# Tuning a nanobody against a tick alpha-macroglobulin domain

The starting design is a 119-residue nanobody (VHH) that has no reliably predicted way of sitting on its target, an alpha-macroglobulin receptor-binding domain-containing protein from hard ticks (Ixodidae). All structures and binding changes described here are computed predictions, not experimental observations.

Target sequence: METHLTFQDTVLGLQALAAFATFVSKDPVDITVKVDGNGISESYNLKEDTKLVVQEKKVVRLPNKLTSEATGPGCALVSTTLKYNVHAASKSEGFELTATPSQEATDCSDLKLNISIRYDGKKPSNMAVLELKLLSGYVPDENHIYSLYRGKDVKLKRHEVEKNQVNFYFEEITSENKRFDVRLHREFAIEDAKPATVKVYDYYEQENSNSVPYSLVVPC

Starting nanobody: QVQLQESGGGLVQSGGSLRLSCAASRNIRLFFAIGWYRQAPGNQRELVASISYDGDTDYVDSVKGRFTISRDIAENTVYLQMNSLNPEDTAVYYCKGERYYSGELYDYWGKGTQVTVSS

Structure prediction before any mutation:
């Protein structure tokens, strides 16, 4: 079994994952997986008592050509993940942003996301845009968004619903926290639930921004 | 695609009862309001009862005290319980959902279910 990856930028590492519970045979598992490459030589032993334990290693030298070889009875899943960073602007004085999800313990149908924004500076921000990326399978509750136009503390100027996100526009953000809820409802069950991002930025000075992730609270 | 499907219509004697169901293909919390409308032959379609996303209900005067609108969020269904029916209630009953999309309100209609009240 051979795996080959190349890339250009800094990487958090390559991960090798082994064994799913759904692939566990009633036959004994006693597999050794060897992974070799530049700056890496690893041997993973998967036995009956460890077959459900993920074993992993970061690969620090890149680009790299990885080869893998499995010996012994049973099956193993080997996964390689390429992650890389795009250079992000340093956080500067400006926006403070939090996004705190909440759900009832057993209910994946509805997610409430508590948003708090403020702008720490001598003057308020210009027009601010909050970009809320949607979790896969979720859509915004626009009935609740409607109330944000009339809210004394929020004063939503405009919103836009796009296929994978909702944009919220505010005339300005001040040093007083602007707090509101965004409610999301599930339309489709999607297995691979990845975190999504909430980003706020100044419409006229877009390098003046902040981002935070959010995810489901209840495993779905 | 949002779909609304009515059921529960039929023939009933005057003074009887029927319960209409409107099943939605999507989470009913997404609707600003869901309501029942009816249309008798030769008449315009008129509102009968509605329930808003926060649960407030509204009824036309002619059905107050006789009809009750309710919902079951878990089943994505809105109900119209119709009691003390009289021949004037004979009509095709339609379920209508109203949903906001980027600040604009859009209407979604079911296909209708016939209610016939005989004397």
């Amino acid at each position: 079994m051979e795996t080959h990856l190349t890339f250009q930028d800094t990487v958090l590492g390559l991960q090798a994952l082994a064994a799913f519970a759904t692939f566990v045979s009633k036959d004994p598992v006693d597999i050794t997986v060897k992974v070799d490459g530049n700056g890496i030589s690893e041997s993973y032993n998967l036995k009956e008592d460890t077959k459900l334990v993920v074993q992993e290693k970061k690969v620090v030298r890149l680009p790299n050509k990885l080869t893998s070889e499995a010996t012994g009875p049973g099956c193993a899943l080997v996964s390689t993940t390429l992650k890389y960073n795009v250079h992000a602007a340093s956080k500067s004085e400006g926006f403070e942003l939090t996004a705190t999800p909440s759900q009832e313990a057993t209910d994946c149908s509805d997610l409430k996301l508590n948003i708090s924004i403020r702008y720490d500076g001598k003057k308020p921000s210009n027009m601010a845009v909050l970009e809320l990326k949607l979790l896969s399978g979720y859509v915004p509750d626009e009935n609740h968004i409607y109330s944000l136009y009339r809210g004394k503390d929020v004063k939503l100027k405009r919103h836009e619903v796009e296929k994978n996100q909702v944009n919220f526009y505010f005339e300005e953000i001040t040093s007083e926290n602007k707090r509101f809820d965004v409610r999301l409802h599930r339309e489709f069950a999607i297995e691979d639930a990845k975190p999504a991002t909430v980003k706020v930025y100044d419409y006229y000075e877009q390098e003046n921004s902040n981002s935070v992730p959010y995810s489901l609270v209840v495993p779905c | 695609q949002v779909q609304l499907q009515e059921s529960g219509g039929g023939l009933v004697q005057s003074g009887g009862s029927l319960r209409l169901s409107c099943a939605a293909s999507r989470n009913i919390r997404l609707f600003f309001a869901i309501g029942w409308y009816r249309q008798a032959p030769g008449n315009q379609r008129e509102l009968v009862a509605s329930i808003s996303y926060d649960g407030d209900t509204d009824y036309v005067d002619s059905v107050k005290g006789r009809f009750t609108i309710s919902r079951d969020i878990a089943e994505n269904t809105v109900y119209l319980q119709m009691n003390s029916l009289n021949p004037e209630d004979t009509a095709v009953y339609y379920c209508k959902g109203e949903r906001y999309y980027s600040g604009e309100l859009y209407d979604y209609w079911g296909k209708g279910t016939q209610v016939t009240v005989s004397s």

Residues are numbered sequentially along each chain, not by an antibody scheme. Each trial changes the template, meaning the best design so far, and is compared with it.

## The bases of the binding loops

Trial 1 makes R99V in the nanobody's CDR3, and the variant ranks lower. A long, positive side chain gives way to a short, hydrophobic one. Neither design can be placed on the target with confidence, so contacts cannot explain the result, and R99 stays.

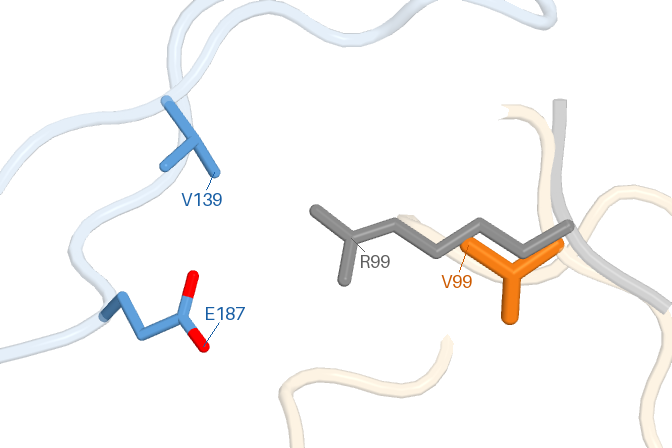
R99V near target V139 and E187, with the old side chain in gray, the new one in orange and target residues in blue. Each close-up shows one of several predicted models, with close polar atoms joined by dashes; the text counts only contacts that most of the models share.

Trial 2, R26S in CDR1, is expected to enhance affinity and becomes the template. The nanobody now has a credible pose, although the small, neutral serine makes no lasting contact with the target. Any benefit is presumably indirect.

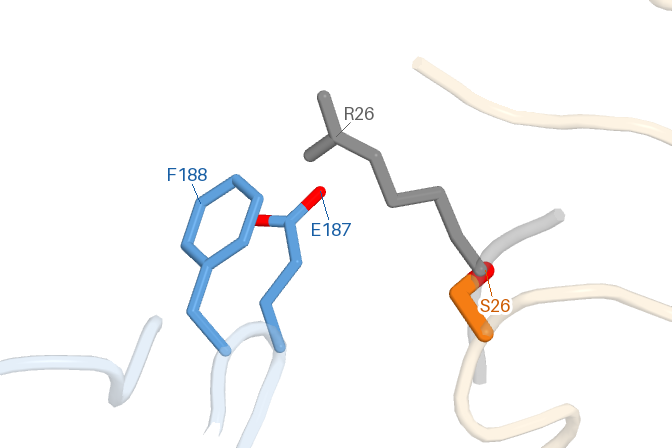
R26S, with target E187 and F188.

In trial 3, F32T/Y53T gives what is expected to be a weaker binder. In the template, F32 of CDR1 and Y53 of CDR2 both rest against target N143. With small threonines replacing these rings, the pose becomes uncertain. Lost packing is a plausible cause, but neither change can be singled out, and both are dropped.

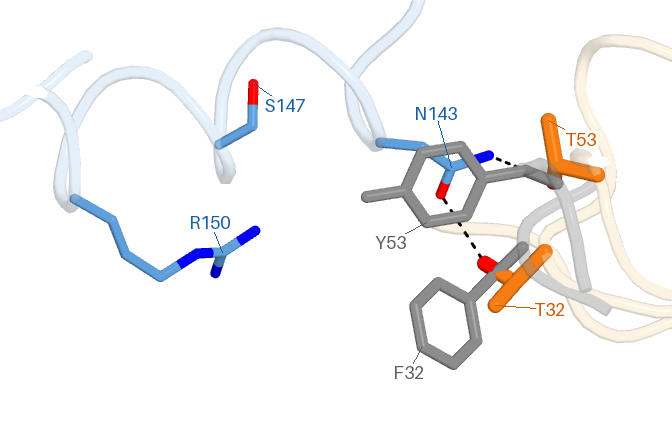
F32T/Y53T, with target N143, S147 and R150.

## CDR1 and CDR2 around target N143

Trial 4 introduces F32K, which ranks higher and is carried forward. Where phenylalanine lay against target N143, lysine only grazes it. Elsewhere, the binder's L30 backbone gains a hydrogen bond to N143, and its Y53 now leans on and hydrogen-bonds to target D141. The flexible lysine may let these residues settle, and its charge may suit this acidic surface.

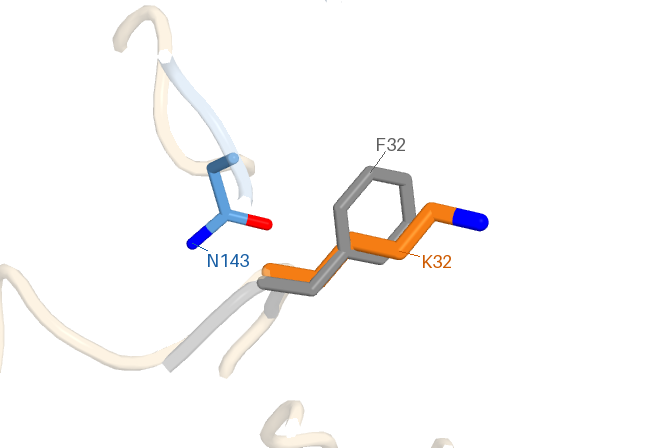
F32K beside target N143.

With F31P in trial 5, the nanobody is expected to be a far weaker binder. The template's F31 hydrogen-bonds to target N143 through its backbone, whereas the variant has no dependable pose. Proline lacks an amide hydrogen and restricts backbone angles, so it may distort CDR1. F31 is kept.

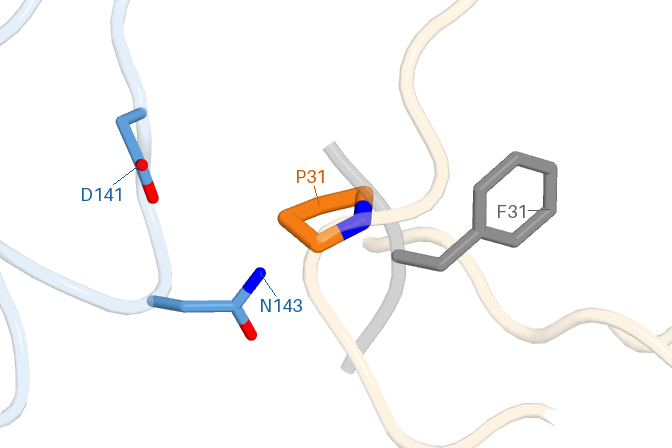
F31P laid onto the earlier design's pose, with target D141 and N143.

Trial 6, Y53Q, is expected to reduce affinity. Glutamine hydrogen-bonds to target D141 and N143 but does not reproduce the ring's packing against them. CDR1 also trades partners: N27 bonds to the backbone of target R186 instead of to D110, R29 forms a salt bridge with target D107, and L30 meets target E187. The L30 and F31 backbones lose their bonds to N143. The new contacts apparently fail to repay those losses, so Y53 remains.

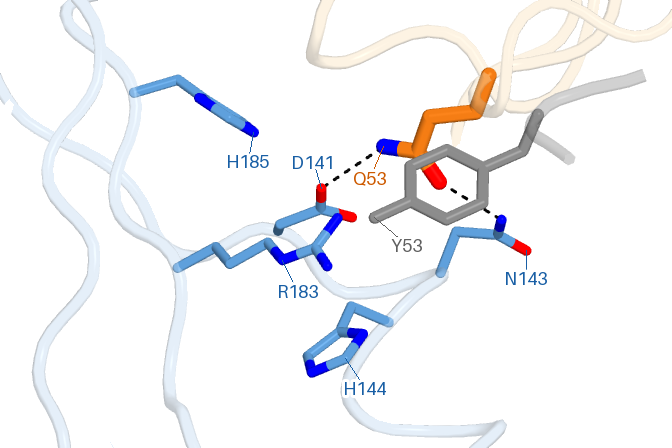
Y53Q among target D141, N143, H144, R183 and H185.

## The loops along target residues 141 to 146

Trial 7 combines Y101I/G103P in CDR3 and ranks about level with the template, which is retained. Isoleucine, like the tyrosine before it, only brushes target E142. Proline gives up the glycine's backbone hydrogen bond to E142, and binder Y100 loses its packing against target N143. Binder S102 may compensate, gaining a hydrogen bond to E142 and contact with target V161.

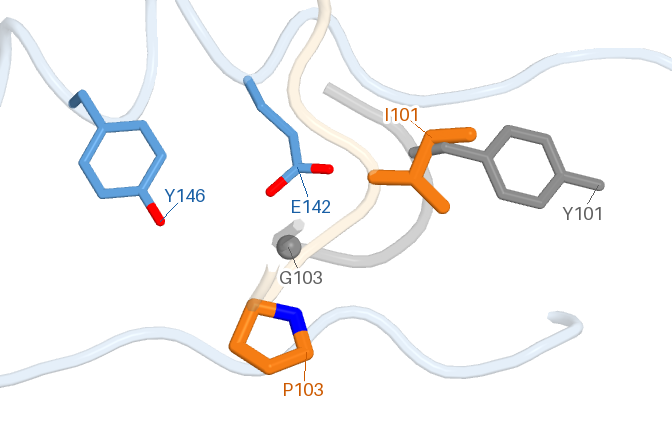
Y101I/G103P, with target E142 and Y146.

Y53H, in trial 8, is expected to leave affinity about unchanged and is not adopted. Histidine preserves the hydrogen bond to target D141 and the close fit against D141 and N143, although binder F31 loses its backbone bond to N143. Set beside the glutamine result, this suggests that position 53 benefits from a flat ring as well as a polar group.

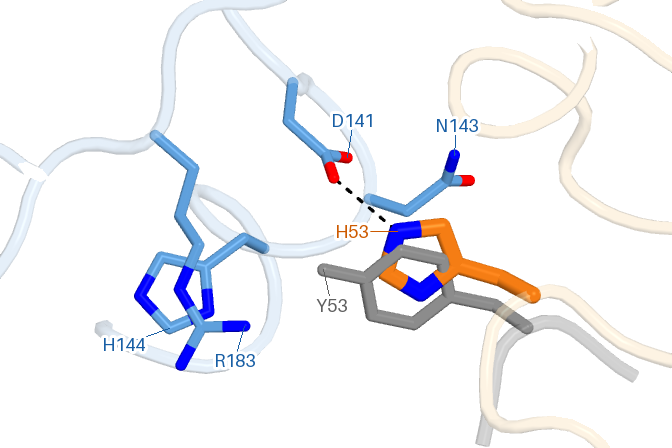
Y53H among target D141, N143, H144 and R183.

Trial 9 makes L30F/Y100W, which ranks far lower and is discarded. In the template, L30 nestles against target V139 and H185 while its backbone bonds to N143, and Y100 lies across the target helix at E142, N143 and Y146. With both side chains enlarged, no clear pose emerges. One or both sites may lack room for the extra bulk.

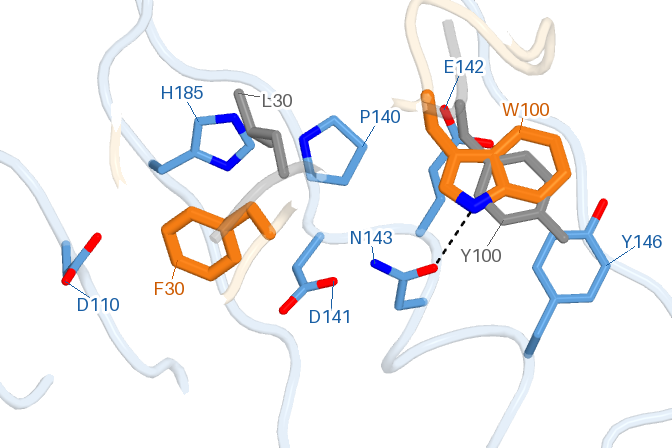
L30F/Y100W, with target residues including E142, N143, Y146 and H185.

The F31I variant of trial 10 is expected to be a weaker binder, so the template stands. The backbone hydrogen bond to target N143 fades to a glancing contact, and binder N27 loses its bond to target D110. Isoleucine branches close to the backbone and has no ring, so it may support the shape of CDR1 less well.

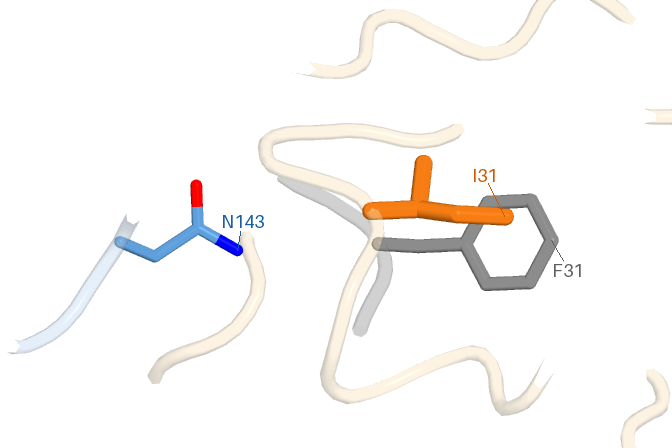
F31I beside target N143.

## The acidic residues D110, D141 and E187 of the target

Trial 11, R99Q, is expected to reduce affinity sharply. The binder's R99 forms a salt bridge with target E187, while the shorter, neutral glutamine finds no stable partner. Polarity alone therefore seems insufficient here. Arginine stays, and the earlier setback with valine is consistent with a need for its charge and reach.

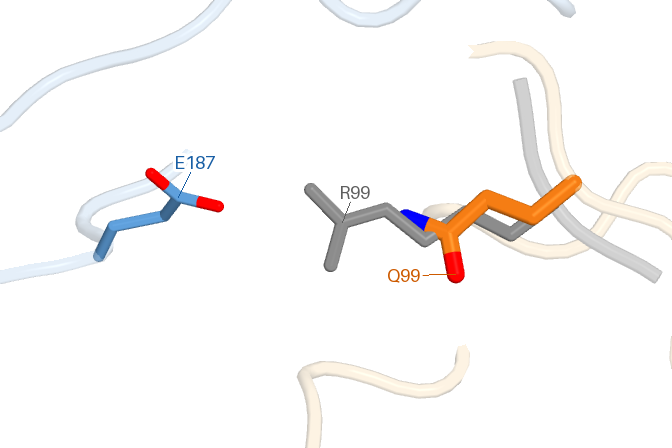
R99Q beside target E187.

In trial 12, Y53S ranks lower and is set aside. Serine still touches target N143, but both the hydrogen bond and the packing with target D141 disappear, and binder Y100 slips off N143. Serine has a hydroxyl, as tyrosine does, but is probably too short to deliver it to D141.

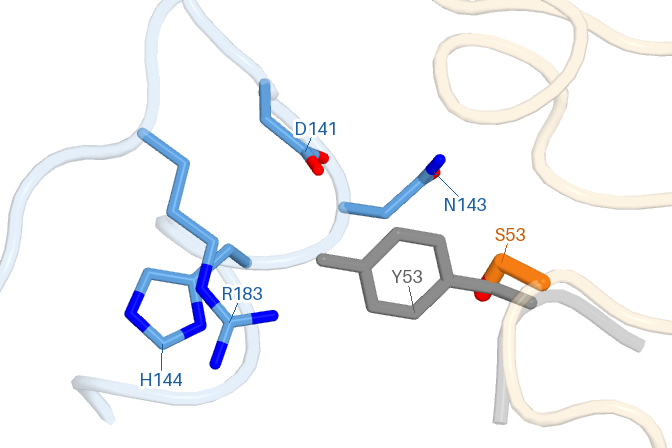
Y53S among target D141, N143, H144 and R183.

Trial 13 brings R29K to CDR1, and the result is expected to be a stronger binder. Lysine keeps the salt bridge with target D110 and the contact with H185, without arginine's close approach to the positive target R183. Relief of that repulsion is a likely reason. Meanwhile, binder L30 shifts from target V139 to D141, and F31 loses its backbone bond to target N143. K29 enters the template.

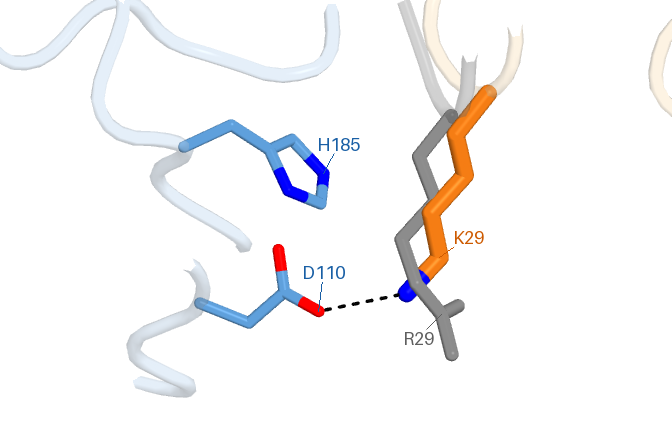
R29K, with target D110 and H185.

Trial 14 pairs S26R/E104K, ranks higher and becomes the template. Serine 26 only skims target E187, whereas the restored arginine forms a salt bridge with it. Position 104 in CDR3 has no persistent target contact as either residue, though reversing its charge could help near an acidic surface. This trial cannot divide the credit. Removing R26 helps in trial 2, so its value may depend on the surrounding sequence and pose.

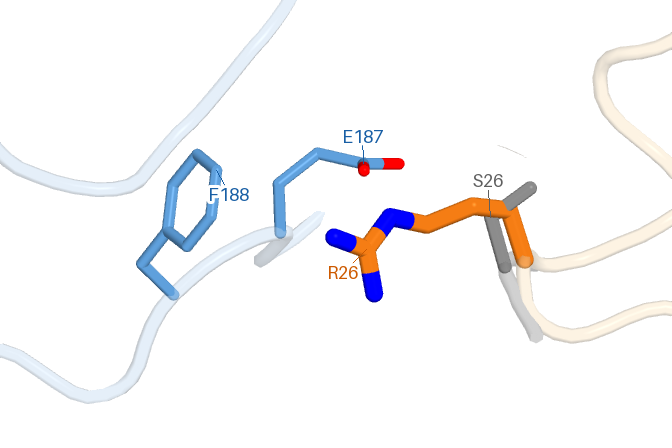
S26R, with target E187 and F188.

## Side chains along CDR1 and CDR3

F31L, the change in trial 15, is expected to reduce affinity and is not kept. Both side chains make only marginal contact with target N143, so the local contacts explain little. Further away, binder N27 loses a hydrogen bond to target H185, and Y100 loses its packing against N143. As with proline and isoleucine, removing the ring may disturb how the loops are presented.

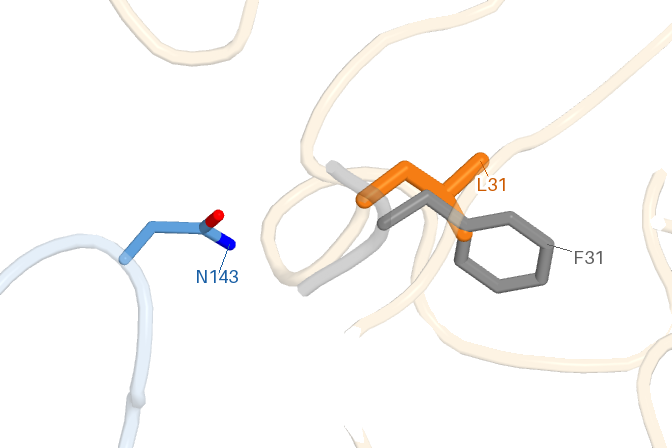
F31L beside target N143.

With Y100N/Y101W, trial 16 ranks far below the template, and both tyrosines stay. Y100 covers target E142, N143 and Y146, while Y101 only grazes E142 and E187. The variant cannot be placed reliably. A small asparagine would struggle to replace that broad aromatic contact, but the bulky tryptophan could also contribute.

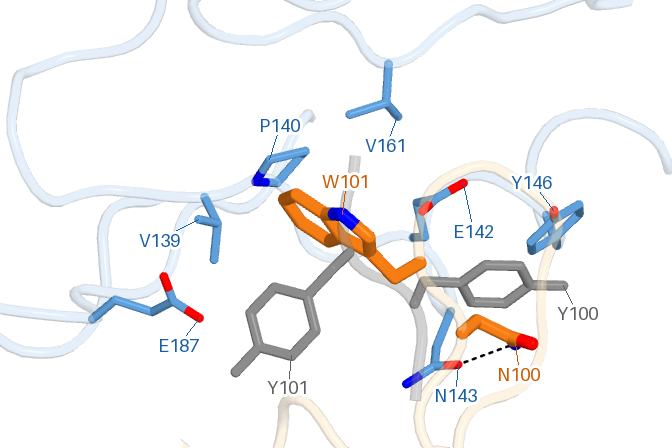
Y100N/Y101W, with target residues including E142, N143, Y146 and E187.

Trial 17 makes G103Y, giving what is expected to be a much weaker binder. Glycine's backbone hydrogen bond to target E142 is lost, and tyrosine instead bonds to the backbone of target H159 and presses against H159 and E160. Over in CDR1, N27 loses its bond and packing with target H185. Since the proline variant loses the same E142 bond at no clear cost, the likelier problem is a large ring shifting the whole pose. G103 remains.

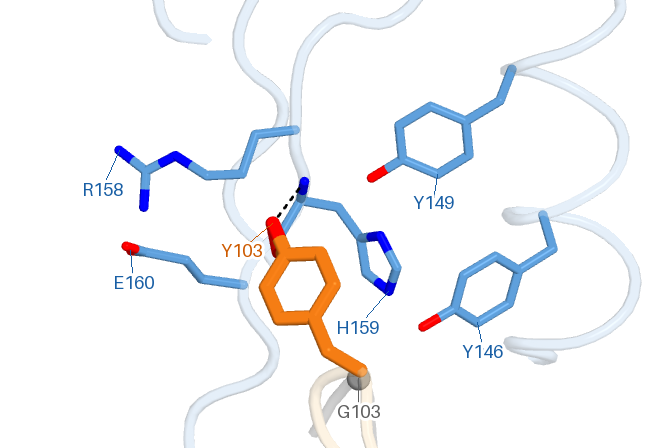
G103Y, with the old binder laid onto the new pose, near target Y146, Y149, R158, H159 and E160.

In trial 18, R26V is expected to reduce affinity greatly, and arginine is retained. Valine cannot form the salt bridge with target E187 and hardly reaches that residue. Binder N27 loses its bond to target H185, Y100 leaves N143, and L30 moves from D141 to V139. Binder K29 gains packing against H185 and F31 regains its backbone bond to N143, but these apparently do not make up for the lost charge pair in this template.

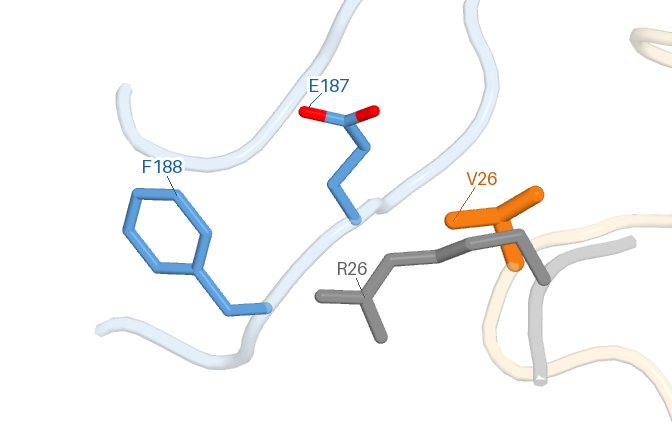
R26V, with target E187 and F188.

## The whole interface

The best design is the template from trial 14. It differs from the start by R29K/F32K/E104K, position 26 having returned to arginine. It ranks far higher than the starting nanobody, and its interface is predicted with moderate confidence.

Final nanobody: QVQLQESGGGLVQSGGSLRLSCAASRNIKLFKAIGWYRQAPGNQRELVASISYDGDTDYVDSVKGRFTISRDIAENTVYLQMNSLNPEDTAVYYCKGERYYSGKLYDYWGKGTQVTVSS

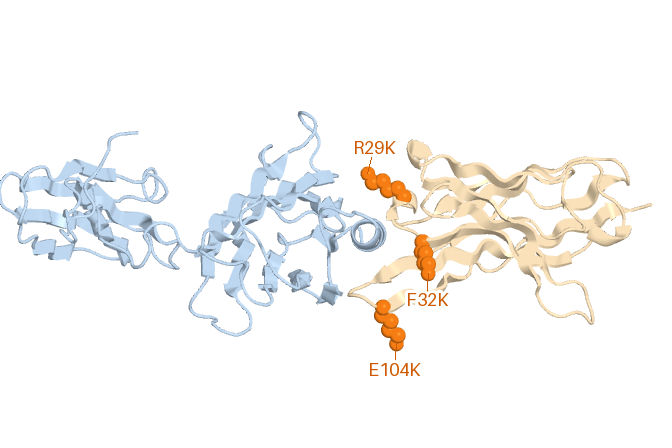
The final complex, with the target in pale blue, the binder in pale orange and side chains that differ from the start as orange spheres.

The predictions favor a binder that meets this target's acidic residues with well-placed positive charges. Arginines at binder positions 26 and 99 pair with target E187, and lysine at 29 reaches target D110 while staying clear of R183. Lysine is also preferred to phenylalanine at 32, despite little direct contact. Lysine at 104 is never tested alone.

Around the target helix, the predictions favor polar rings and backbone hydrogen bonds. Binder position 53 takes tyrosine or histidine against D141 and N143, and Y100 spans E142, N143 and Y146. The binder's L30 fits against D141 and H185 and bonds to N143 through its backbone, N27 bonds to H185, and the S102 and G103 backbones engage E142.

The changes to avoid, according to the predictions, are neutral replacements for either arginine that bridges to E187, loss of the ring at 53, proline or aliphatic side chains at 31, and a bulky ring at 103. The paired changes L30F/Y100W and Y100N/Y101W are also strongly disfavored, which argues for keeping leucine at 30 and tyrosine at 100.